# Side-chain replacements in a minibinder against bacterial 5-hydroxyisourate hydrolase

Target, 5-hydroxyisourate hydrolase: MRRTTRSFLLVLVGSIGVWEAAGHSAESEGKPVATSQLSTHVLNTTTGKPAAGVLVVLHRQAGQDWDELKRAETDGRGRVSDLSVPEKALPAGTYRFVFETGKYFESQGTSTFFPRVEIIFVIEKTDEHYHVPLLISPYGYSTYRGS

Starting binder: SEEEEREILKDGIRKLIGLVDDIYNYDVDDIVYVLRYFKANGRALFGGVDTSDVAKALSSIIKDAEELKKKEPGKVVKERILERLKSYLKELD

Co-folded model of the target and the binder:
Amino acid sequence: MRRTTRSFLLVLVGSIGVWEAAGHSAESEGKPVATSQLSTHVLNTTTGKPAAGVLVVLHRQAGQDWDELKRAETDGRGRVSDLSVPEKALPAGTYRFVFETGKYFESQGTSTFFPRVEIIFVIEKTDEHYHVPLLISPYGYSTYRGS
Amino acid sequence: SEEEEREILKDGIRKLIGLVDDIYNYDVDDIVYVLRYFKANGRALFGGVDTSDVAKALSSIIKDAEELKKKEPGKVVKERILERLKSYLKELD
Repeated sequence: MRRTTRSFLLVLVGSIGVWEAAGHSAESEGKPVATSQLSTHVLNTTTGKPAAGVLVVLHRQAGQDWDELKRAETDGRGRVSDLSVPEKALPAGTYRFVFETGKYFESQGTSTFFPRVEIIFVIEKTDEHYHVPLLISPYGYSTYRGS
Repeated sequence: SEEEEREILKDGIRKLIGLVDDIYNYDVDDIVYVLRYFKANGRALFGGVDTSDVAKALSSIIKDAEELKKKEPGKVVKERILERLKSYLKELD
């Protein structure tokens, strides 16, 4: 019997910590708490549940091409929270998430208009947390910079 | 029928509650985004049923949340949003 262990413990780039407070605690002018630099959260608006098992691939722009940095599947809560290592922050630059949402919906027995979702975004300040959530359905999606 | 439409609305509100509940309590802006998304896309998300009353309820909840987040931690704001969504769900009974 073949054993295939898939671990969502991301090896390459880990992020430790969380933003200690949404703007409320920031009134103290305290320094940013060491947090994961980059995270995402995939929610299925058709089911009302997190989308678990969505393959997410992170790239960094390199000239005219894209360098793959990391890939992971969303966990049981639809999250990939450990996409960077605090001591090795992602440099400023242009990045792309590729969400293999078509394969996810196929595994659910559902057709979708979108074979995948690609989101290009910019990191300018390397000491900030970047949260890029994705709302999905078979016929639409929405993304934004979260908190 | 009116009962069928009510059940469709309740199902959509249950889905919305599930999504909000899964968002971390310090991510209130994400919660508000999801509320606005359901309000703006109500026709598709509530099975084509008239959502004008739902939209009014969501607008009220969003306003309450926007005011509350100025003076309360995210946990309190998230709990208030969930409480009001669950209360609205009961009103649909």

Every structure and outcome here is a computed prediction, with no experiment to confirm it.

## Step 1: L19T

Classify the binder's L19T variant by its predicted effect: affinity-enhancing, affinity-reducing or neutral?

Result: Affinity-reducing, by a large predicted margin. In the binder's first helix, L19 rests against target L43, T45, G48 and K49, whereas threonine reaches only L43. The binder shifts, and its D22 loses a hydrogen bond to target H41. Threonine is probably too short and polar to cover this patch. The starting sequence remains the working design.

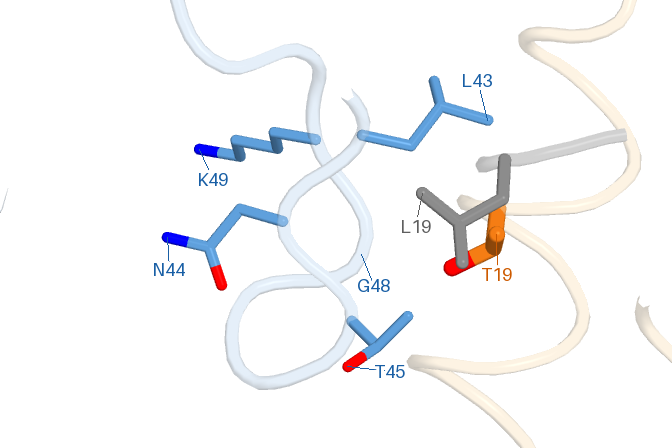
L19T beside target L43, T45, G48 and K49, with the old side chain gray, the new one orange and target residues blue. Only one of the repeated predictions is pictured each time, with dashes for its possible hydrogen bonds; only those that persist from model to model count as bonds in the text.

## Step 2: Y33E

Suppose Y33E is introduced into the binder. What happens to predicted binding?

Result: It weakens sharply in the model. Binder Y33, in helix 2, lies against target L135 and Y144 and hydrogen-bonds to S142. Glutamate keeps only the Y144 contact, and the pose moves. The likely cost is trading a broad ring for a charge beside nonpolar side chains. Y33 stays.

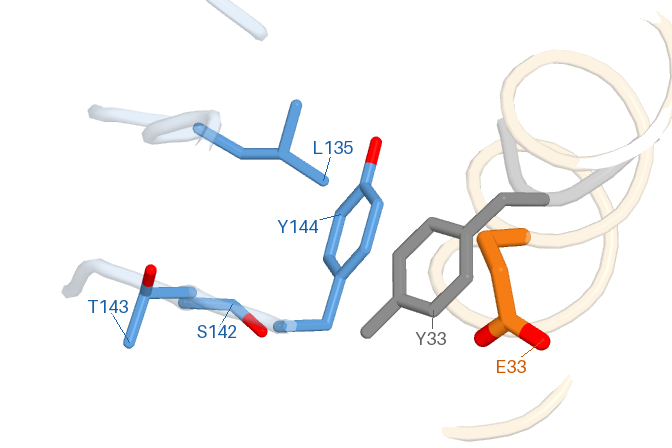
Y33E with target L135, S142, T143 and Y144.

## Step 3: L45H

Is predicted binding impaired by L45H?

Result: No, it is expected to be preserved. Binder L45, in helix 2, only grazes target T45. Histidine meets that residue more fully, but in the shifted pose binder D30 loses its hydrogen bond to target H131. The gain and loss may offset each other. The working design keeps leucine.

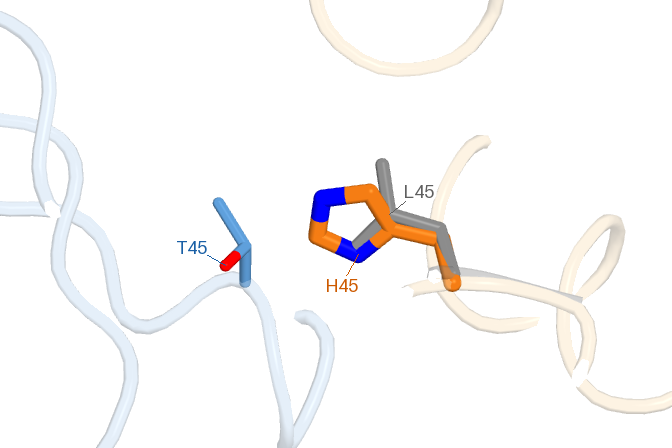
Binder replacement L45H beside target T45.

## Step 4: D22A

What verdict describes the predicted binding consequence of D22A?

Result: Improvement. Binder D22, in helix 1, hydrogen-bonds to target H41 and touches P50. Alanine gives up that bond but stays against P50, and its backbone bonds to target R77. As the binder resettles, its L19 gains a backbone-to-backbone hydrogen bond with target G48, while its D30 meets target H41 and loses a bond to the S147 backbone. A small side chain may let the helix seat more comfortably, outweighing the lost bonds. D22A enters the working design.

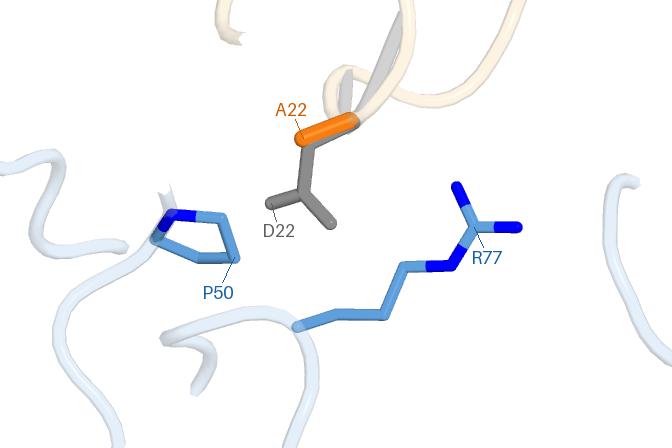
D22A near target P50 and R77, with the old binder laid onto the new pose.

## Step 5: D29Q

Is the D29Q variant predicted to be a stronger binder than the working design, or a weaker one?

Result: Neither; it is modelled as roughly equivalent. Binder D29, in helix 2, hydrogen-bonds to S147, the target's last residue. Glutamine merely brushes target G146 and S147. A bond to a chain end, which is often mobile, may be worth little. D29 is retained.

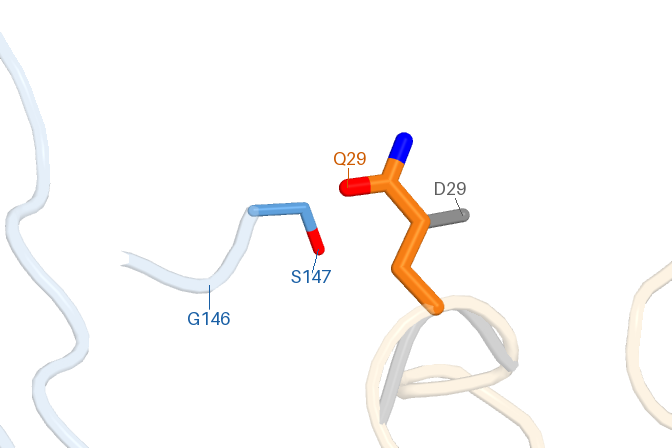
D29Q alongside target G146 and S147.

## Step 6: Y24R

Classify the predicted effect of Y24R: affinity-enhancing, affinity-reducing or neutral?

Result: Neutral, by prediction. Binder Y24, in the loop after helix 1, leans on target R77 and R79. Arginine keeps contact only with R79 and brings like charges close together. Repulsion might be expected, but water may screen it, and arginines can stack on one another. The working design keeps tyrosine.

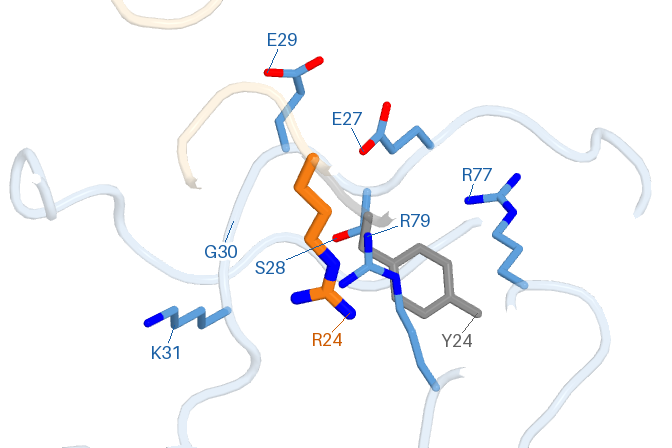
Y24R with target R77, R79 and the target stretch from E27 to K31.

## Step 7: A22Q

Suppose the binder receives A22Q. What is expected of its binding?

Result: It is predicted to weaken. Glutamine at this helix 1 position still touches target P50, but its backbone hydrogen bond moves from target R77 to R79. In the altered pose, binder L19 loses its backbone bond with target G48, and binder Y24 leaves target R77. The longer side chain seems to disturb the seating that alanine allows. A22 stays.

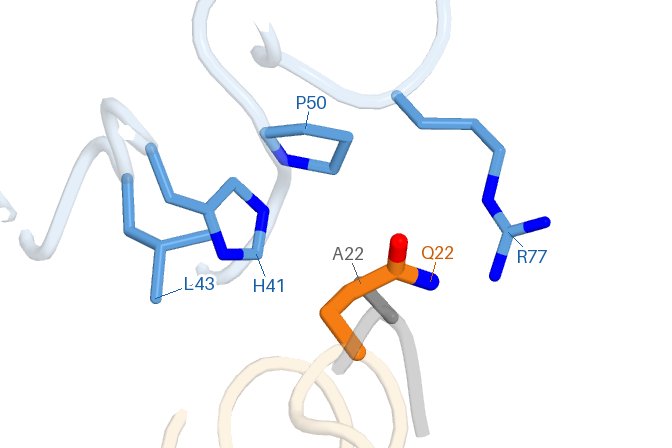
A22Q among target H41, L43, P50 and R77.

## Step 8: D30I

Does D30I impair predicted binding?

Result: Yes, and the computed loss is severe. Binder D30, in helix 2, contacts target H41 and Y144 and hydrogen-bonds to H131 and Y144. Isoleucine sits against target H131 and P133 in a shifted pose, but its side chain cannot form hydrogen bonds. These target histidine and tyrosine side chains probably need a polar partner. The replacement is dropped.

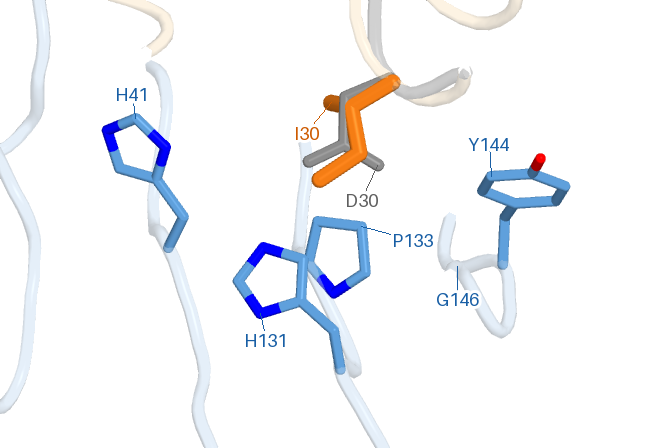
D30I with target H41, H131, P133 and Y144.

## Step 9: K15Q

What is the predicted binding consequence of K15Q?

Result: Decline. The predicted drop is large. Binder K15, in helix 1, hydrogen-bonds to the backbone of target T46 and lies along T46, T47 and G48. Glutamine keeps the bond but otherwise rests only on G48. The hydrogen bond alone thus appears insufficient; lysine's long carbon chain, its charge or both probably matter. K15 remains.

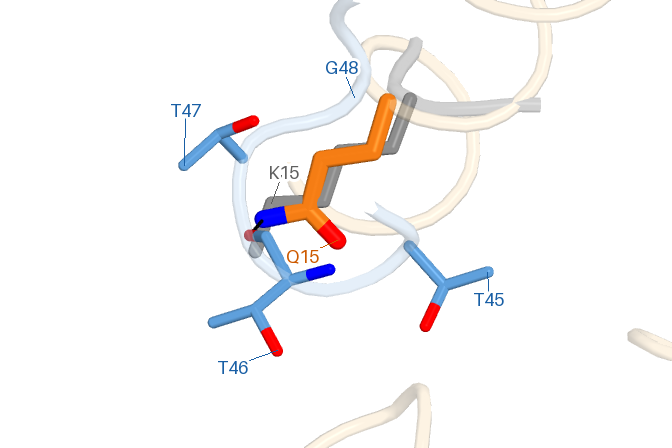
K15Q beside target T45, T46, T47 and G48.

## Step 10: A22Y

Which better describes the modelled A22Y variant: a stronger binder than the working design, or a weaker one?

Result: A weaker one, as modelled. Tyrosine in helix 1 keeps alanine's contact with target P50 and its backbone bond to R77, and also reaches K49. Elsewhere, binder Y26 parts from target G30. These contacts do not clearly explain the decline, but aspartate, glutamine and tyrosine all trail alanine, suggesting a preference for small size. Alanine is kept.

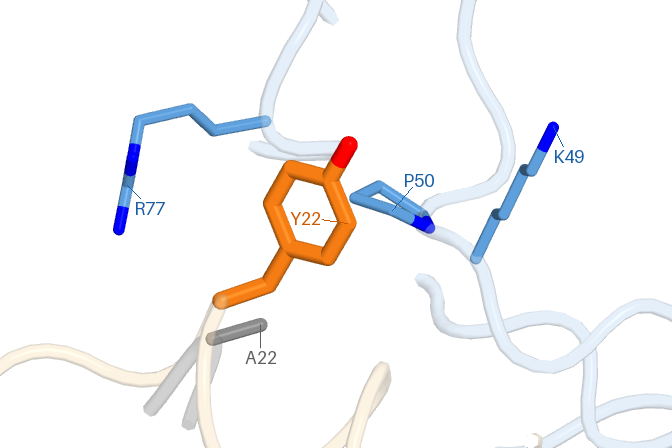
A22Y near target K49, P50 and R77.

## Step 11: D30Y

Should D30Y be classed, by prediction, as affinity-enhancing, affinity-reducing or neutral?

Result: Neutral in the model. Tyrosine in helix 2 loses aspartate's hydrogen bond to target H131, but bonds to H41 and, through its backbone, to Y144. It also lies against target H41, L43, P133 and Y144. The binder shifts, and its L19 and A22 lose their backbone bonds to the target, perhaps cancelling the gains. Since tyrosine is tolerated and isoleucine is not, hydrogen bonding seems more important here than charge. D30 stays.

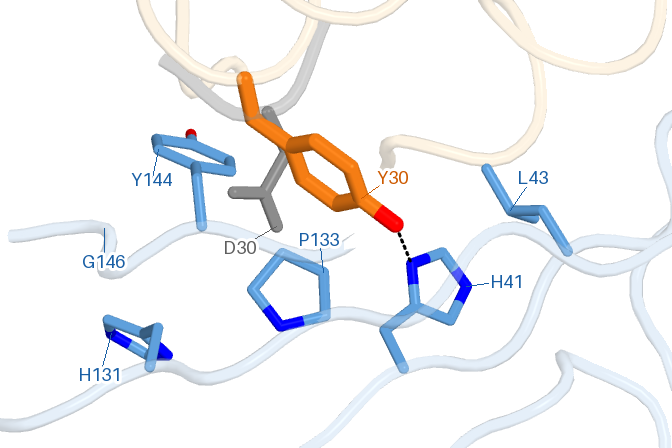
D30Y among target H41, L43, H131, P133 and Y144.

## Step 12: K75Y

Suppose K75Y is made in the binder. How does predicted binding respond?

Result: Probably little change at all. Binder K75, in helix 4, has no lasting contact with the target. Tyrosine reaches E27 in a target loop, while binder D30 slips away from target H41. The added peripheral contact appears to bring no net benefit, and the replacement is not carried forward.

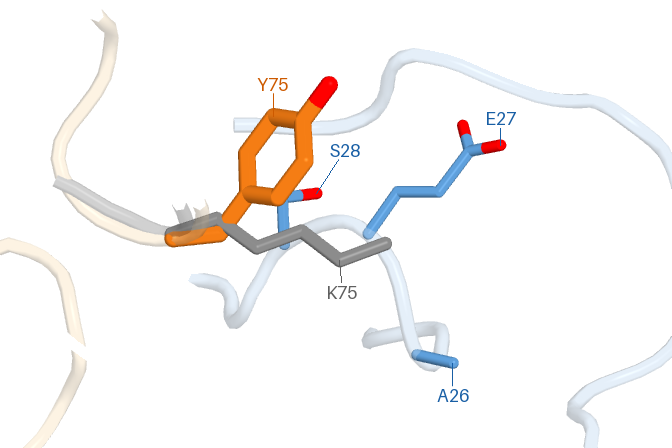
K75Y near target A26, E27 and S28, with the old binder laid onto the new pose.

## Step 13: D27E

Is predicted binding impaired by D27E?

Result: Not at all; it is predicted to be enhanced. In the binder loop before helix 2, either acid forms a salt bridge with target R79. With glutamate the pose shifts, and binder D30 gains hydrogen bonds to target S147, including its backbone. Meanwhile binder L19 loses its backbone bond with target G48, and binder A22 and Y24 let go of target R77. Glutamate's extra carbon may preserve the salt bridge while letting helix 2 settle better. D27E joins D22A in the working design.

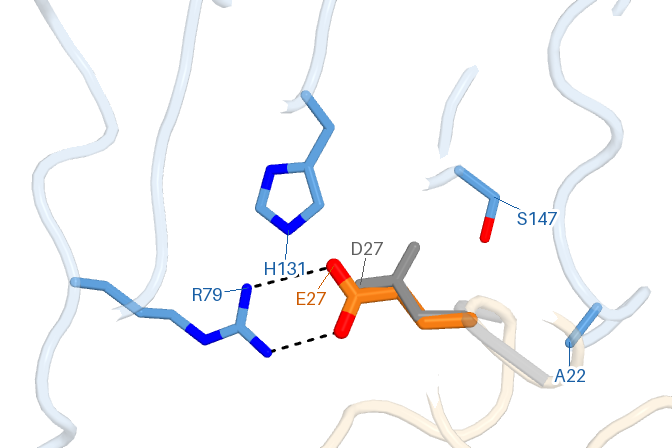
D27E with target R79, H131 and S147, the old binder laid onto the new pose.

## Step 14: V32L

What verdict sums up the predicted binding consequence of V32L?

Result: None. Binder position 32 is in helix 2, next to Y33, yet neither valine nor leucine makes sustained contact with the target. A conservative change off the binding face plausibly has little to act on. Valine stays.

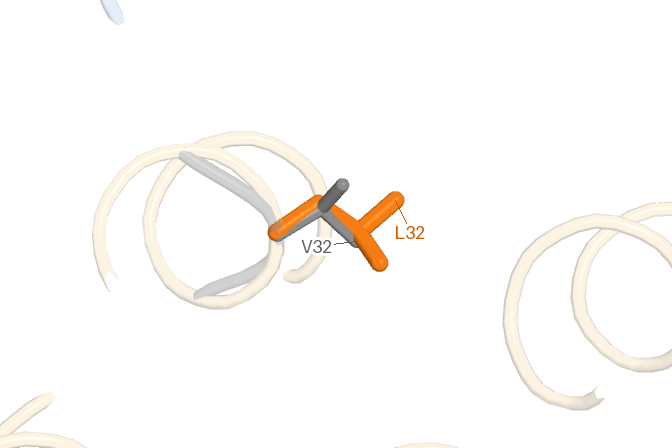
V32L, with no target residue close enough to be drawn.

## Step 15: Y26N

Compared with the working design, is the Y26N variant expected to bind more strongly or more weakly?

Result: Neither; its predicted binding is about the same. At this binder loop position, tyrosine and asparagine alike only skim target S147. Although the pose moves, the ring seems to contribute little to the interface. Y26 is retained.

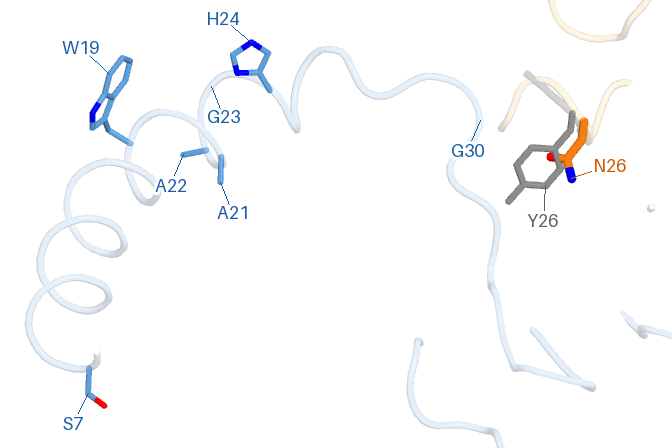
Y26N with target residues including W19, A21, H24 and G30.

## Step 16: L19E

Classify the computed effect of L19E: affinity-enhancing, affinity-reducing or neutral?

Result: Strongly affinity-reducing, by prediction. Of leucine's contacts with target L43, T45, G48 and K49, glutamate keeps only G48. The shifted pose adds a backbone-to-backbone hydrogen bond there, which does not compensate. Together with L19T, this suggests that this helix 1 position needs a sizeable nonpolar side chain. L19 stays.

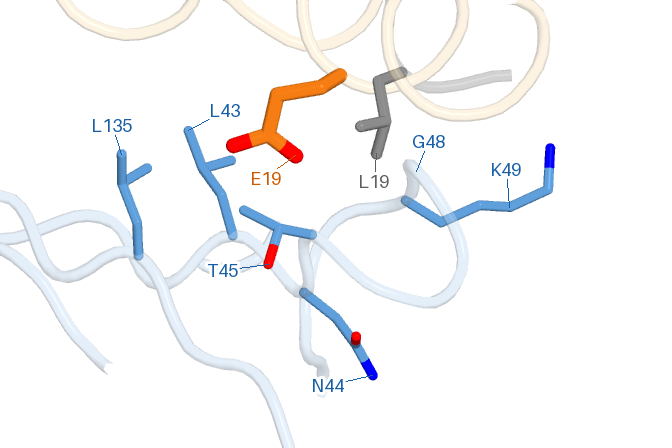
L19E beside target L43, T45, G48, K49 and L135.

## The final design and what the target asks of it

The best design overall carries D22A and D27E and is predicted to bind far better than the start, with a confidently modelled interface.

Final binder: SEEEEREILKDGIRKLIGLVDAIYNYEVDDIVYVLRYFKANGRALFGGVDTSDVAKALSSIIKDAEELKKKEPGKVVKERILERLKSYLKELD

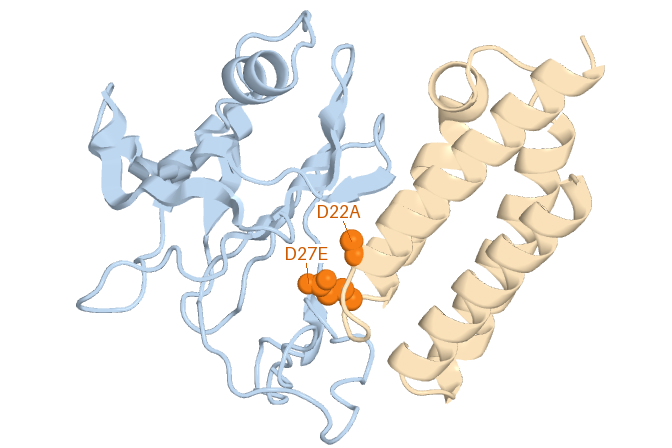
The whole final complex, with the target pale blue, the binder pale orange and the side chains changed by D22A and D27E as orange spheres.

The predictions point to binder positions 15, 19, 30 and 33 as carrying the interface. In helix 1, they favor lysine at 15, stretched along target T46 to G48, and hydrophobic leucine at 19, against target L43 and T45. In helix 2, they favor tyrosine at 33, which covers target L135 and Y144 while bonding to S142, and a hydrogen-bonding side chain at 30, either aspartate or tyrosine. Binder I23, V34 and Y37 add packing on target L43 or L135, though no step tests them.

Between these anchors, the predictions favor a small residue, alanine, at binder position 22 beside target P50, and glutamate over aspartate at 27 for the salt bridge to target R79. The replacements tried at binder positions 24, 26, 29, 32, 45 and 75 make little predicted difference.

The predictions argue against a short polar or acidic residue at binder position 19, a larger side chain at 22, a purely nonpolar one at 30, and giving up either the lysine at 15 or the aromatic ring at 33.